Engineer: The target is a GIY-YIG domain-containing protein from Bacteria candidate phyla, possibly a single domain of it, and the binder is a nanobody.

Target sequence: MWYVYILLCRGNSYYIGITNDLERRFKDHQEGKGGAYTKSHKPIRLVYSEPHPDRSSALKREIQLKKLSRIKKEKLVAEIKITL

Starting nanobody: QVQLVESGGGLVQPGGSLRLSCAASGFTFSSFDGRAMGWFRQAPGQGLEAVAAITGSGGNTYYADSVKGRFTISRDNSKNTLYLQMNSLRAEDTAVYYCAASLDQRGGEYYVFAYWGQGTLVTVSS

The predicted pose of the binder on its target:
């Protein structure tokens, strides 16, 4: 199972990535091992995730998400928020 | 690795019932008990819709208006399993149903679901 995910980072920016091990990848980002962007733009939390059957599907979706306006990204993030 | 595996989907007539199950495993930072769980669905050509959710303790639940009174979410923390009892099924309930789990994050106004199953197809057709 692959995931396309969005992190909320310091400065109210979104980082979009893909992984097959979301828990490890999120930990890597928190520890500064997630790459140059999240090393310099500290991640605050995961705000979005969606499943994909393979890496190719996740990559295509990542490209689509990166093209969305901030408003459209916020709408997508809101769809999986639930108040309990 | 976290795995969520749904089962119990299938073809059913309108007015019928199905029970979905979701087996969870592989959480490395906290147990199943600490996570909110949910069911989401996606009909052909539609966006993802939250159907139901439940807190780690089972103390609070959420239901979409379209399913209230017909669907019941529950969990068995001793079996690491989430359930959705679906009664009085309608054609508009036809969708792929996904089990979802939160990260081990607490204290916010809302939950964000991070882990997802592969989905199970529910078809309601006469």
């Amino acid at each position: 199972m692959w995931y396309v995910y969005i992190l909320l980072c310091r400065g109210n920016s979104y980082y979009i990535g893909i992984t097959n091990d979301l828990e490890r990848r999120f930990k890597d980002h928190q520890e500064g091992k997630g790459g140059a962007y999240t090393k310099s733009h500290k991640p605050i939390r995961l705000v979005y995730s969606e499943p994909h059957p393979d890496r190719s599907s996740a990559l295509k979706r990542e490209i689509q998400l990166k093209k969305l306006s901030r408003i459209k990204k916020e709408k997508l993030v809101a769809e999986i928020k639930i108040t309990l | 690795q976290v795995q969520l595996v749904e089962s119990g989907g299938g073809l059913v007539q309108p007015g019928g019932s199905l029970r979905l199950s979701c087996a969870a495993s592989g959480f490395t930072f906290s147990s199943f008990d600490g996570r909110a769980m949910g069911w989401f669905r996606q009909a052909p050509g539609q966006g993802l819709e939250a159907v139901a959710a439940i807190t780690g303790s089972g103390g609070n639940t959420y239901y979409a208006d379209s399913v209230k009174g017909r669907f019941t979410i529950s969990r068995d923390n001793s079996k690491n399993t989430l359930y959705l009892q679906m009664n009085s099924l309608r054609a508009e309930d036809t969708a792929v149903y996904y089990c979802a789990a939160s990260l081990d994050q607490r204290g916010g106004e809302y939950y964000v679901f991070a882990y997802w199953g592969q989905g199970t197809l529910v078809t309601v057709s006469s």

How does the starting design sit?

Analyst: Every structure and outcome here is a computed prediction, with no assay behind it. Numbering runs sequentially along each chain, without an antibody scheme.

The nanobody's CDR3 lies across a target helix, strand and C-terminal tail. Binder Leu103 rests against target Phe26 and Leu46, while binder Tyr111 pairs backbones with target Ile82. Framework and CDR2 residues gather around the target's hydrophobic Ile80, Ile82 and Leu84, and binder Arg35 forms a salt bridge with target Glu23.

Engineer: The first round is p.Phe29Tyr, in CDR1. What happens?

Analyst: Phe29 lies against target Glu23 and Lys27. Predicted affinity is essentially unchanged, so the parent sequence, our best design so far, stays. Tyrosine touches the same residues, and its hydroxyl apparently adds little.

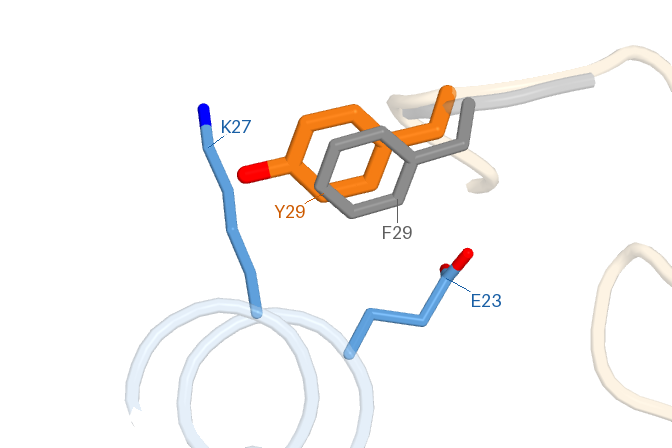
The p.Phe29Tyr edit beside target Glu23 and Lys27, with the old side chain gray, the new one orange and target residues blue. The close-ups each come from a single predicted structure, whose polar contacts are dashed; some don't hold up in repeat predictions, and the text doesn't count them.

Engineer: What about p.Glu109Arg/p.Tyr110Arg/p.Phe113Leu in CDR3?

Analyst: Glu109 grazes target Thr83, Tyr110 contacts target Lys81, and Phe113 contacts target Ile82. The combination is predicted to be tolerated, without gain, and is not kept. Arg109 and Leu113 make backbone hydrogen bonds to target Leu84 and Ser49, respectively. However, Arg110 approaches the similarly charged target Arg45, and some packing on Ile82 disappears, so the effects may cancel.

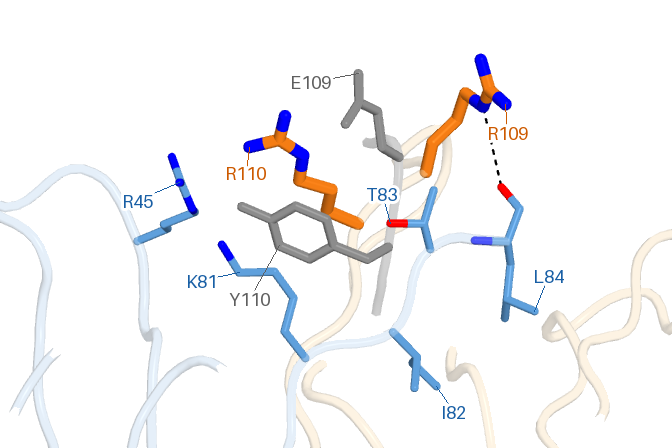
The p.Glu109Arg/p.Tyr110Arg edits with target Arg45, Lys81, Thr83 and Leu84.

Engineer: And p.Leu103Trp, also in CDR3?

Analyst: Leu103 touches target Phe26 and Leu46. Predicted affinity increases, and this becomes the parent sequence. Tryptophan retains those contacts and reaches target Leu22 and Glu23, so its broad ring probably covers more of the largely hydrophobic patch between helix and strand.

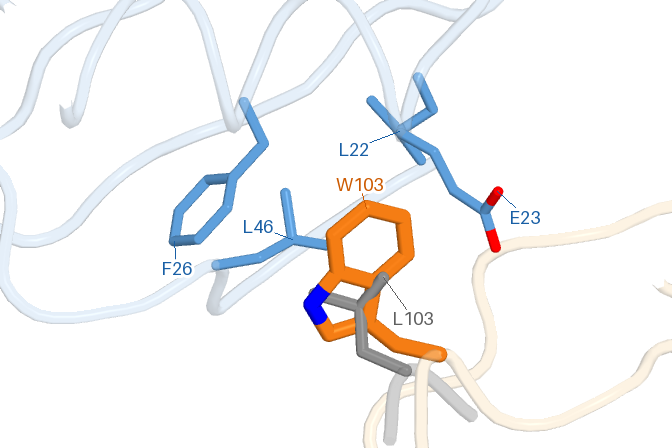
The p.Leu103Trp edit with target Leu22, Glu23, Phe26 and Leu46.

Engineer: How does p.Trp103Ser/p.Tyr111Phe/p.Val112Leu fare?

Analyst: Trp103 covers that patch, Tyr111 holds target Ile82 and Leu84, and Val112 meets target Val47. This variant is predicted to bind worse and is dropped. Ser103 has no lasting contact, whereas Phe111 and Leu112 preserve their predecessors' contacts. Losing the large ring is the likeliest cause, though the edits are not separated.

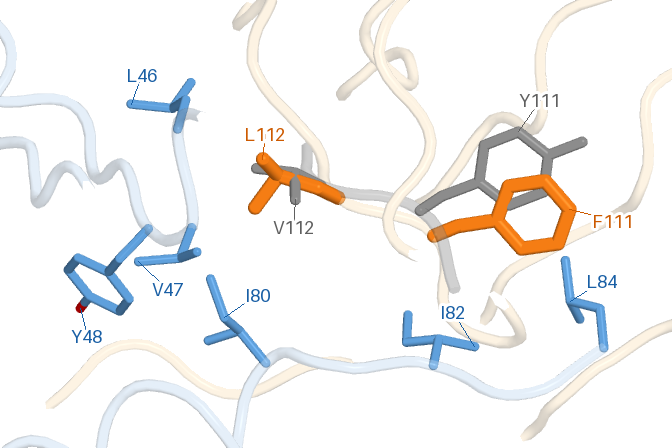
The p.Tyr111Phe/p.Val112Leu edits with target Leu46, Val47, Ile82 and Leu84.

Engineer: What does p.Glu109Ser do?

Analyst: Glu109 only brushes target Ile82 and Thr83. Predicted affinity is about the same, and the parent sequence stands. Serine makes a backbone hydrogen bond to Thr83, with no evident benefit.

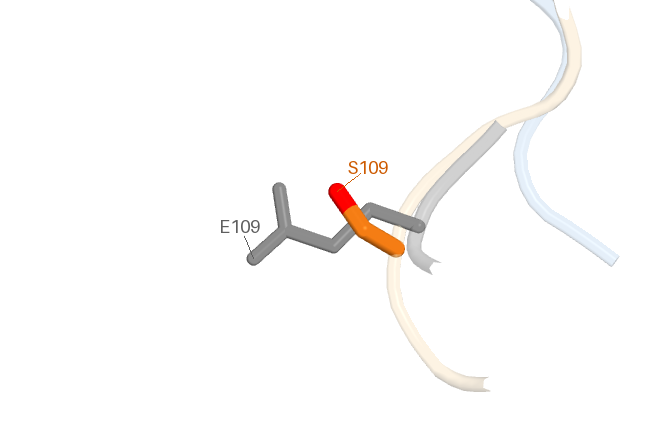
The p.Glu109Ser edit, with no target residue near enough to draw.

Engineer: And the charge reversal p.Arg106Asp?

Analyst: Arg106, in CDR3, sits near the positive target Arg45. The edit is predicted to be tolerated but no better, so it is set aside. Aspartate makes no persistent contact, and removing the like-charge pairing seems insufficient by itself.

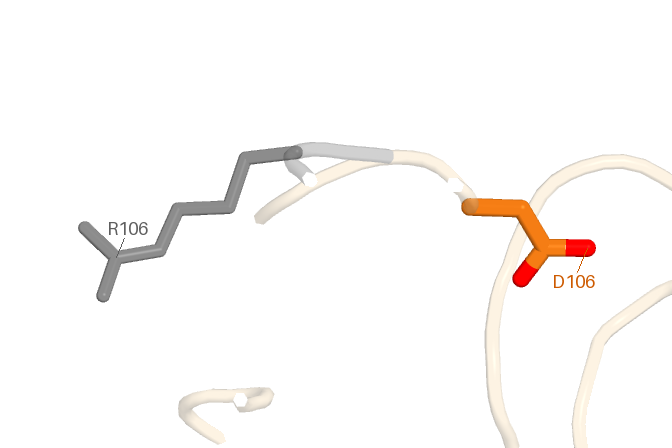
The p.Arg106Asp edit, with the old binder overlaid on the new pose and no target residue in drawing range.

Engineer: What comes of p.Tyr110Leu?

Analyst: Tyr110 leans on target Lys81. Predicted affinity holds level, and tyrosine stays. Leucine also reaches Lys81, suggesting that this contact does not need an aromatic ring.

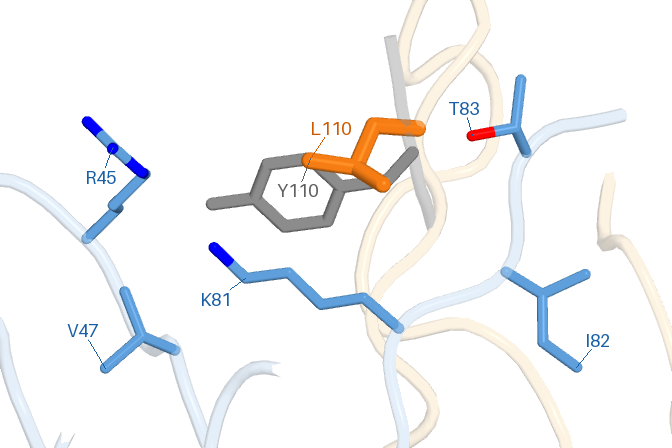
The p.Tyr110Leu edit with target Arg45, Val47 and Lys81.

Engineer: How about p.Arg106Asp/p.Gly108Ser/p.Glu109Pro?

Analyst: Arg106 is near target Arg45, Gly108 has no stable contact, and Glu109 skims the target's tail. Together the edits are predicted to strengthen binding, and all enter the parent sequence.

The new residues hardly touch the target, but their neighbors gain contacts. Binder Asp104 forms a salt bridge with Arg45, binder Tyr110 settles against that arginine, and binder Phe113 pairs backbones with target Ile80. A stiffer loop with less repulsion near Arg45 may explain this, although this round credits no single edit.

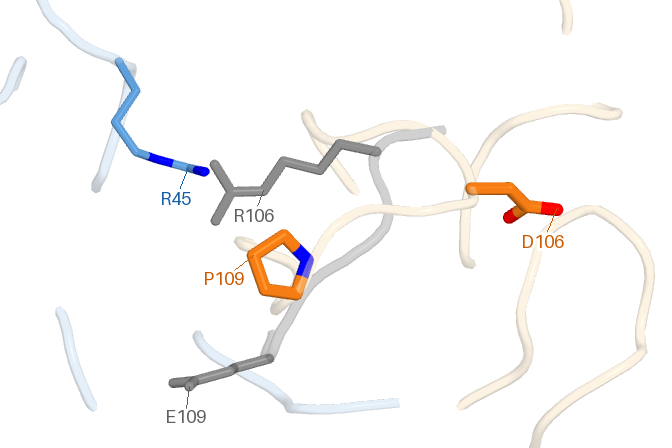
The p.Arg106Asp/p.Glu109Pro edits with target Arg45.

Engineer: What follows from p.Asp104Ala?

Analyst: Asp104 makes that salt bridge to target Arg45. Predicted affinity decreases, so aspartate stays. Alanine has no steady partner, and binder Tyr110 also loses its packing against Arg45. The charge pair probably helps hold this stretch of loop against the target.

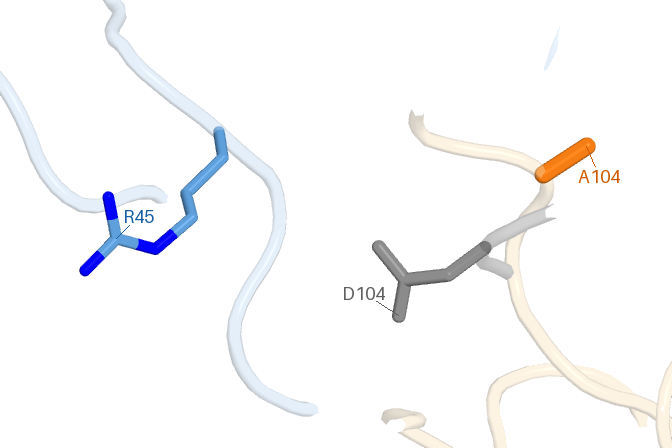
The p.Asp104Ala edit with target Arg45.

Engineer: And the reversion p.Trp103Leu?

Analyst: Trp103 spans target Leu22, Glu23, Phe26 and Leu46. Predicted affinity is roughly unchanged, and the parent sequence keeps tryptophan. Leucine reaches only Leu46, but binder framework residues Leu48 and Tyr98 pick up target Glu50 and Pro51. Those contacts may compensate, so tryptophan's earlier advantage seems to depend on the surrounding loop.

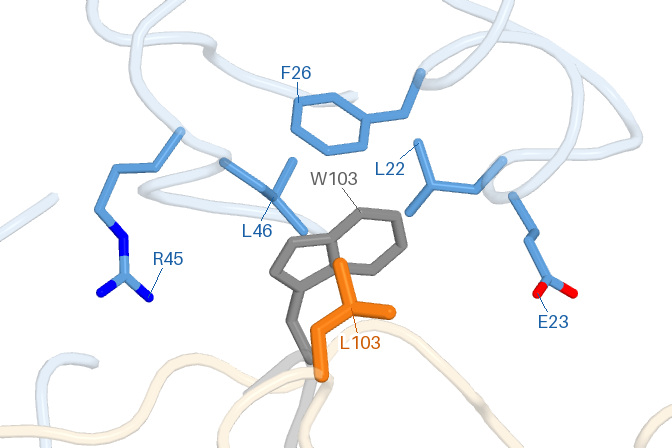
The p.Trp103Leu edit with target Leu22, Glu23, Phe26 and Leu46.

Engineer: What about p.Asn60Asp in CDR2?

Analyst: Asn60 lightly touches target Leu84. The variant is predicted to bind about equally well and is not adopted. Aspartate is just as peripheral, and its charge finds no target partner.

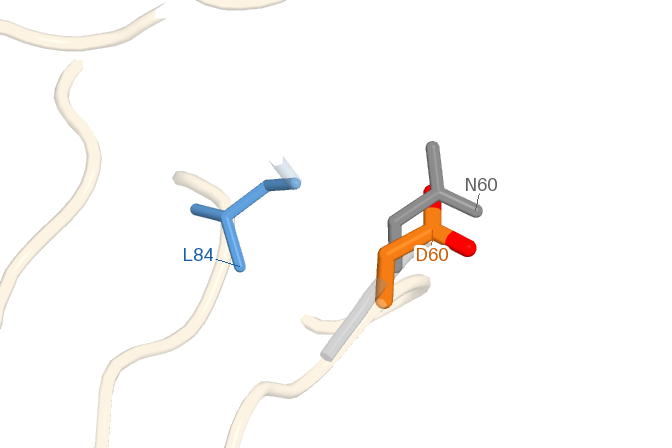
The p.Asn60Asp edit with target Leu84.

Engineer: How does p.Tyr111Arg turn out?

Analyst: Tyr111 shares a backbone hydrogen bond with target Ile82 and lies against target Leu84. The edit is predicted to be damaging and is discarded. Arginine merely grazes the tail, and both that backbone bond and binder Asp104's salt bridge disappear. A flexible, charged side chain probably suits this hydrophobic surface poorly.

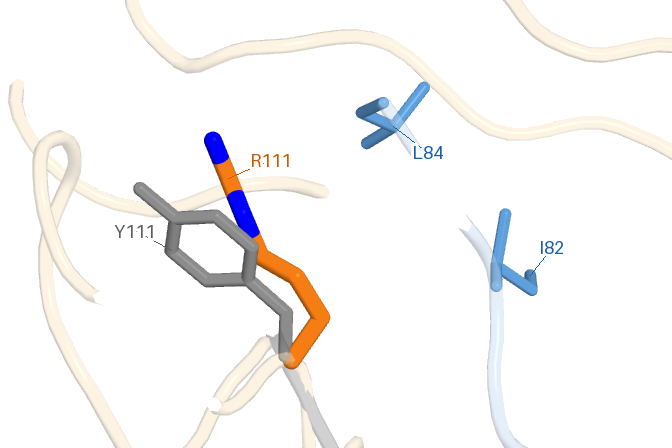
The p.Tyr111Arg edit with target Ile82 and Leu84.

Engineer: And p.Phe29Lys?

Analyst: Phe29 now contacts only target Glu23. Predicted affinity is higher, and lysine joins the parent sequence. It has no consistent target contact, and binder Arg35 loses its salt bridge. Meanwhile, binder Tyr98 and Val112 gain packing on target Pro51 and Leu46, and Phe113's backbone bond shifts from target Ile80 to Ser49. The nanobody may settle differently, but the contacts give no direct explanation.

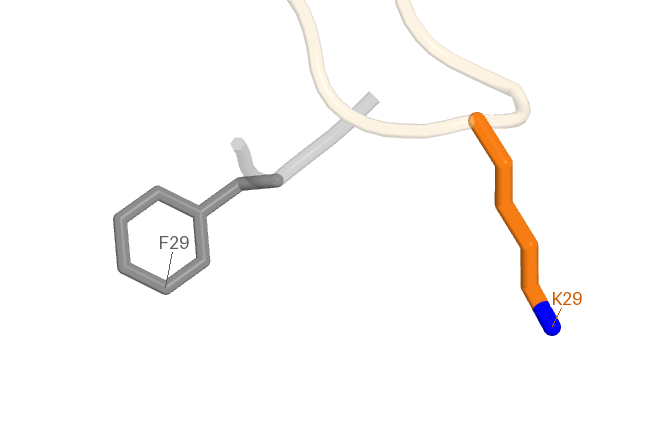
The p.Phe29Lys edit, with the old binder overlaid on the new pose and no target residue close enough to show.

Engineer: What does p.Pro109Ser do?

Analyst: Pro109 makes only glancing contact with target Thr83. The edit is predicted to weaken binding, so proline stays. Serine touches Thr83 just as lightly, but binder Phe113 loses its bond to target Ser49, and binder Trp116 loses packing on target Ser49 and Glu50. Since serine and glutamate were comparable earlier, proline's restricted backbone may be what helps.

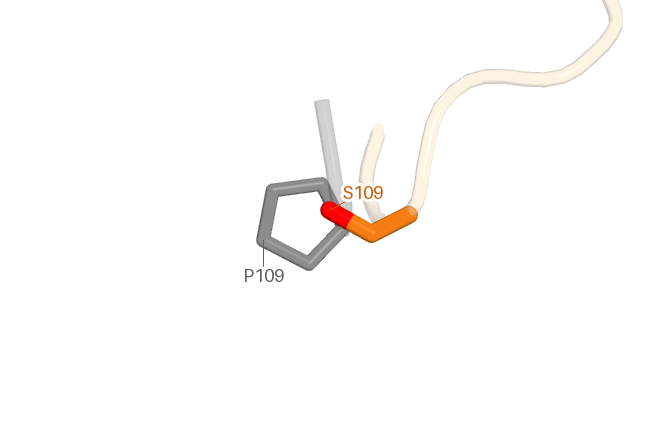
The p.Pro109Ser edit, with no target residue in drawing range.

Engineer: What happens with p.Tyr62Val/p.Tyr111Trp/p.Val112Tyr?

Analyst: Tyr62, in CDR2, rests on target Ile82. Tyr111 holds target Ile82 and Leu84, and Val112 meets target Leu46 and Val47. Predicted affinity is far lower, and the parent sequence stands.

Val62 scarcely reaches Ile82, while Trp111 and Tyr112 keep their positions' contacts. Binder Asn60 and Tyr115 lose packing on target Leu84 and Glu23. Thinner cover on the tail and crowding in CDR3 could both contribute, but the contacts do not explain so large a drop or single out an edit.

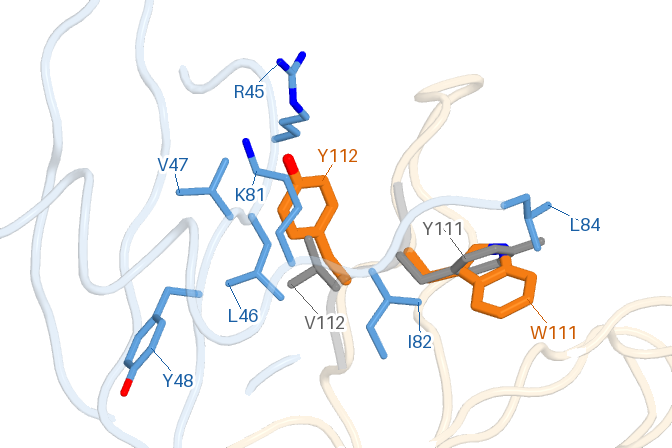
The p.Tyr111Trp/p.Val112Tyr edits with target Leu46, Val47, Ile82 and Leu84.

Engineer: And p.Ser30Asp in CDR1?

Analyst: Ser30 has no regular contact with the target. Predicted affinity stays similar, and the edit is not carried forward. Aspartate finds no partner either, which probably explains the indifference.

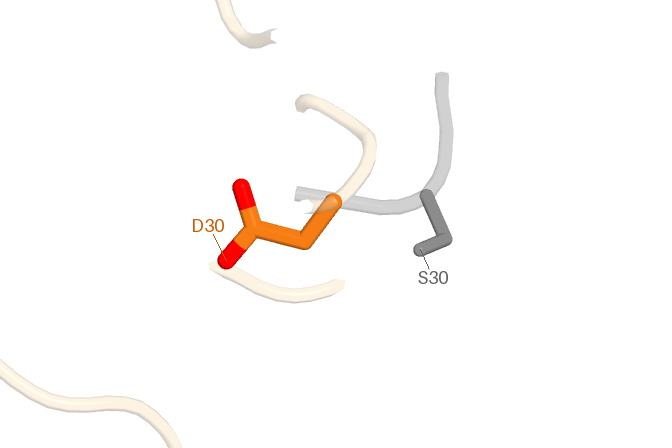
The p.Ser30Asp edit, with no target residue near enough to show.

Engineer: How about p.Phe113Met?

Analyst: Phe113 touches target Ile82 and bonds through its backbone to target Ser49. Methionine is predicted to be tolerated, but phenylalanine stays. The backbone bond survives while the Ile82 contact goes, and binder Val112 gains target Tyr48. The ring itself appears dispensable.

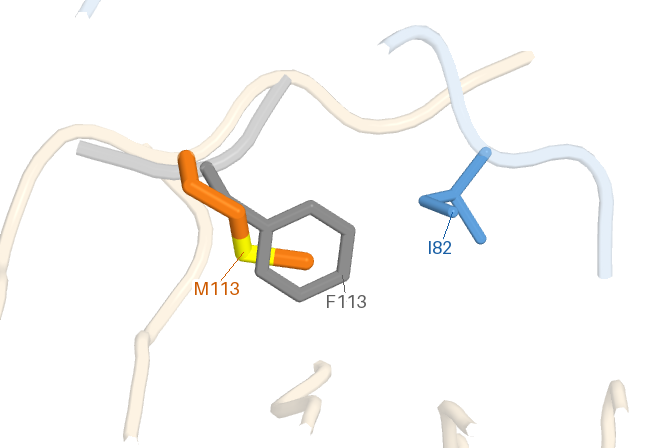
The p.Phe113Met edit with target Ile82.

Engineer: What comes of p.Tyr62Glu?

Analyst: Tyr62 sits against target Ile82. The variant is predicted to bind worse and is dropped. Glutamate still touches Ile82, but binder Asn60 loses its packing on target Leu84. Placing a charge against this hydrophobic tail probably costs favorable contact with water.

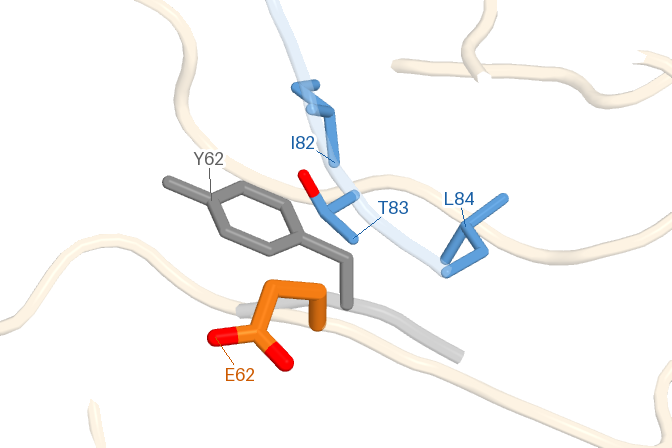
The p.Tyr62Glu edit with target Ile82, Thr83 and Leu84.

Engineer: Which design is best overall?

Analyst: The one carrying p.Phe29Lys/p.Leu103Trp/p.Arg106Asp/p.Gly108Ser/p.Glu109Pro. It is predicted to bind far better than the start, and its interface is modelled with confidence.

Final nanobody: QVQLVESGGGLVQPGGSLRLSCAASGFTKSSFDGRAMGWFRQAPGQGLEAVAAITGSGGNTYYADSVKGRFTISRDNSKNTLYLQMNSLRAEDTAVYYCAASWDQDGSPYYVFAYWGQGTLVTVSS

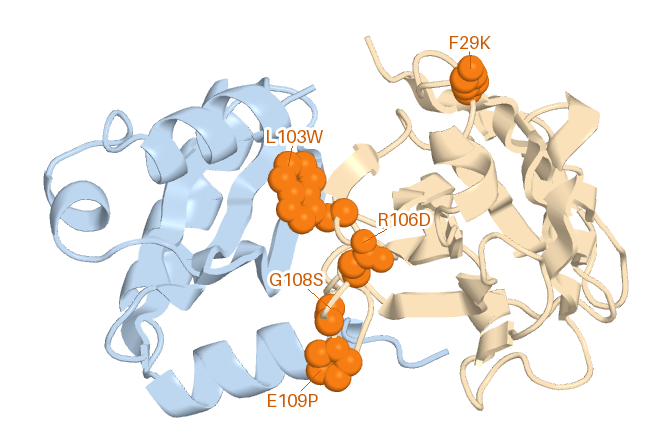
The whole final complex, with the target pale blue, the binder pale orange and side chains that differ from the start as orange spheres.

Engineer: So what does this target want from a binder?

Analyst: The predictions favor hydrophobic cover for target Ile80, Ile82 and Leu84, including tyrosines at binder positions 62 and 111 and backbone pairing between 111 and Ile82. Binder Val112, Phe113 and Trp116 follow the target strand from Leu46 to Pro51. Binder position 103 suits a sizeable hydrophobic residue, with tryptophan ahead of leucine in the original loop but level in the edited one.

They also favor proline at binder 109, probably for loop shape, and lysine at 29, for unclear reasons. Aspartate is preferred to alanine at 104, although its salt bridge to target Arg45 is not among the final design's contacts.

They disfavor arginine at 111 or glutamate at 62, which put charge against the tail, and the combination that shrinks 103 to serine. Above all, they argue against shrinking 62 while enlarging 111 and 112.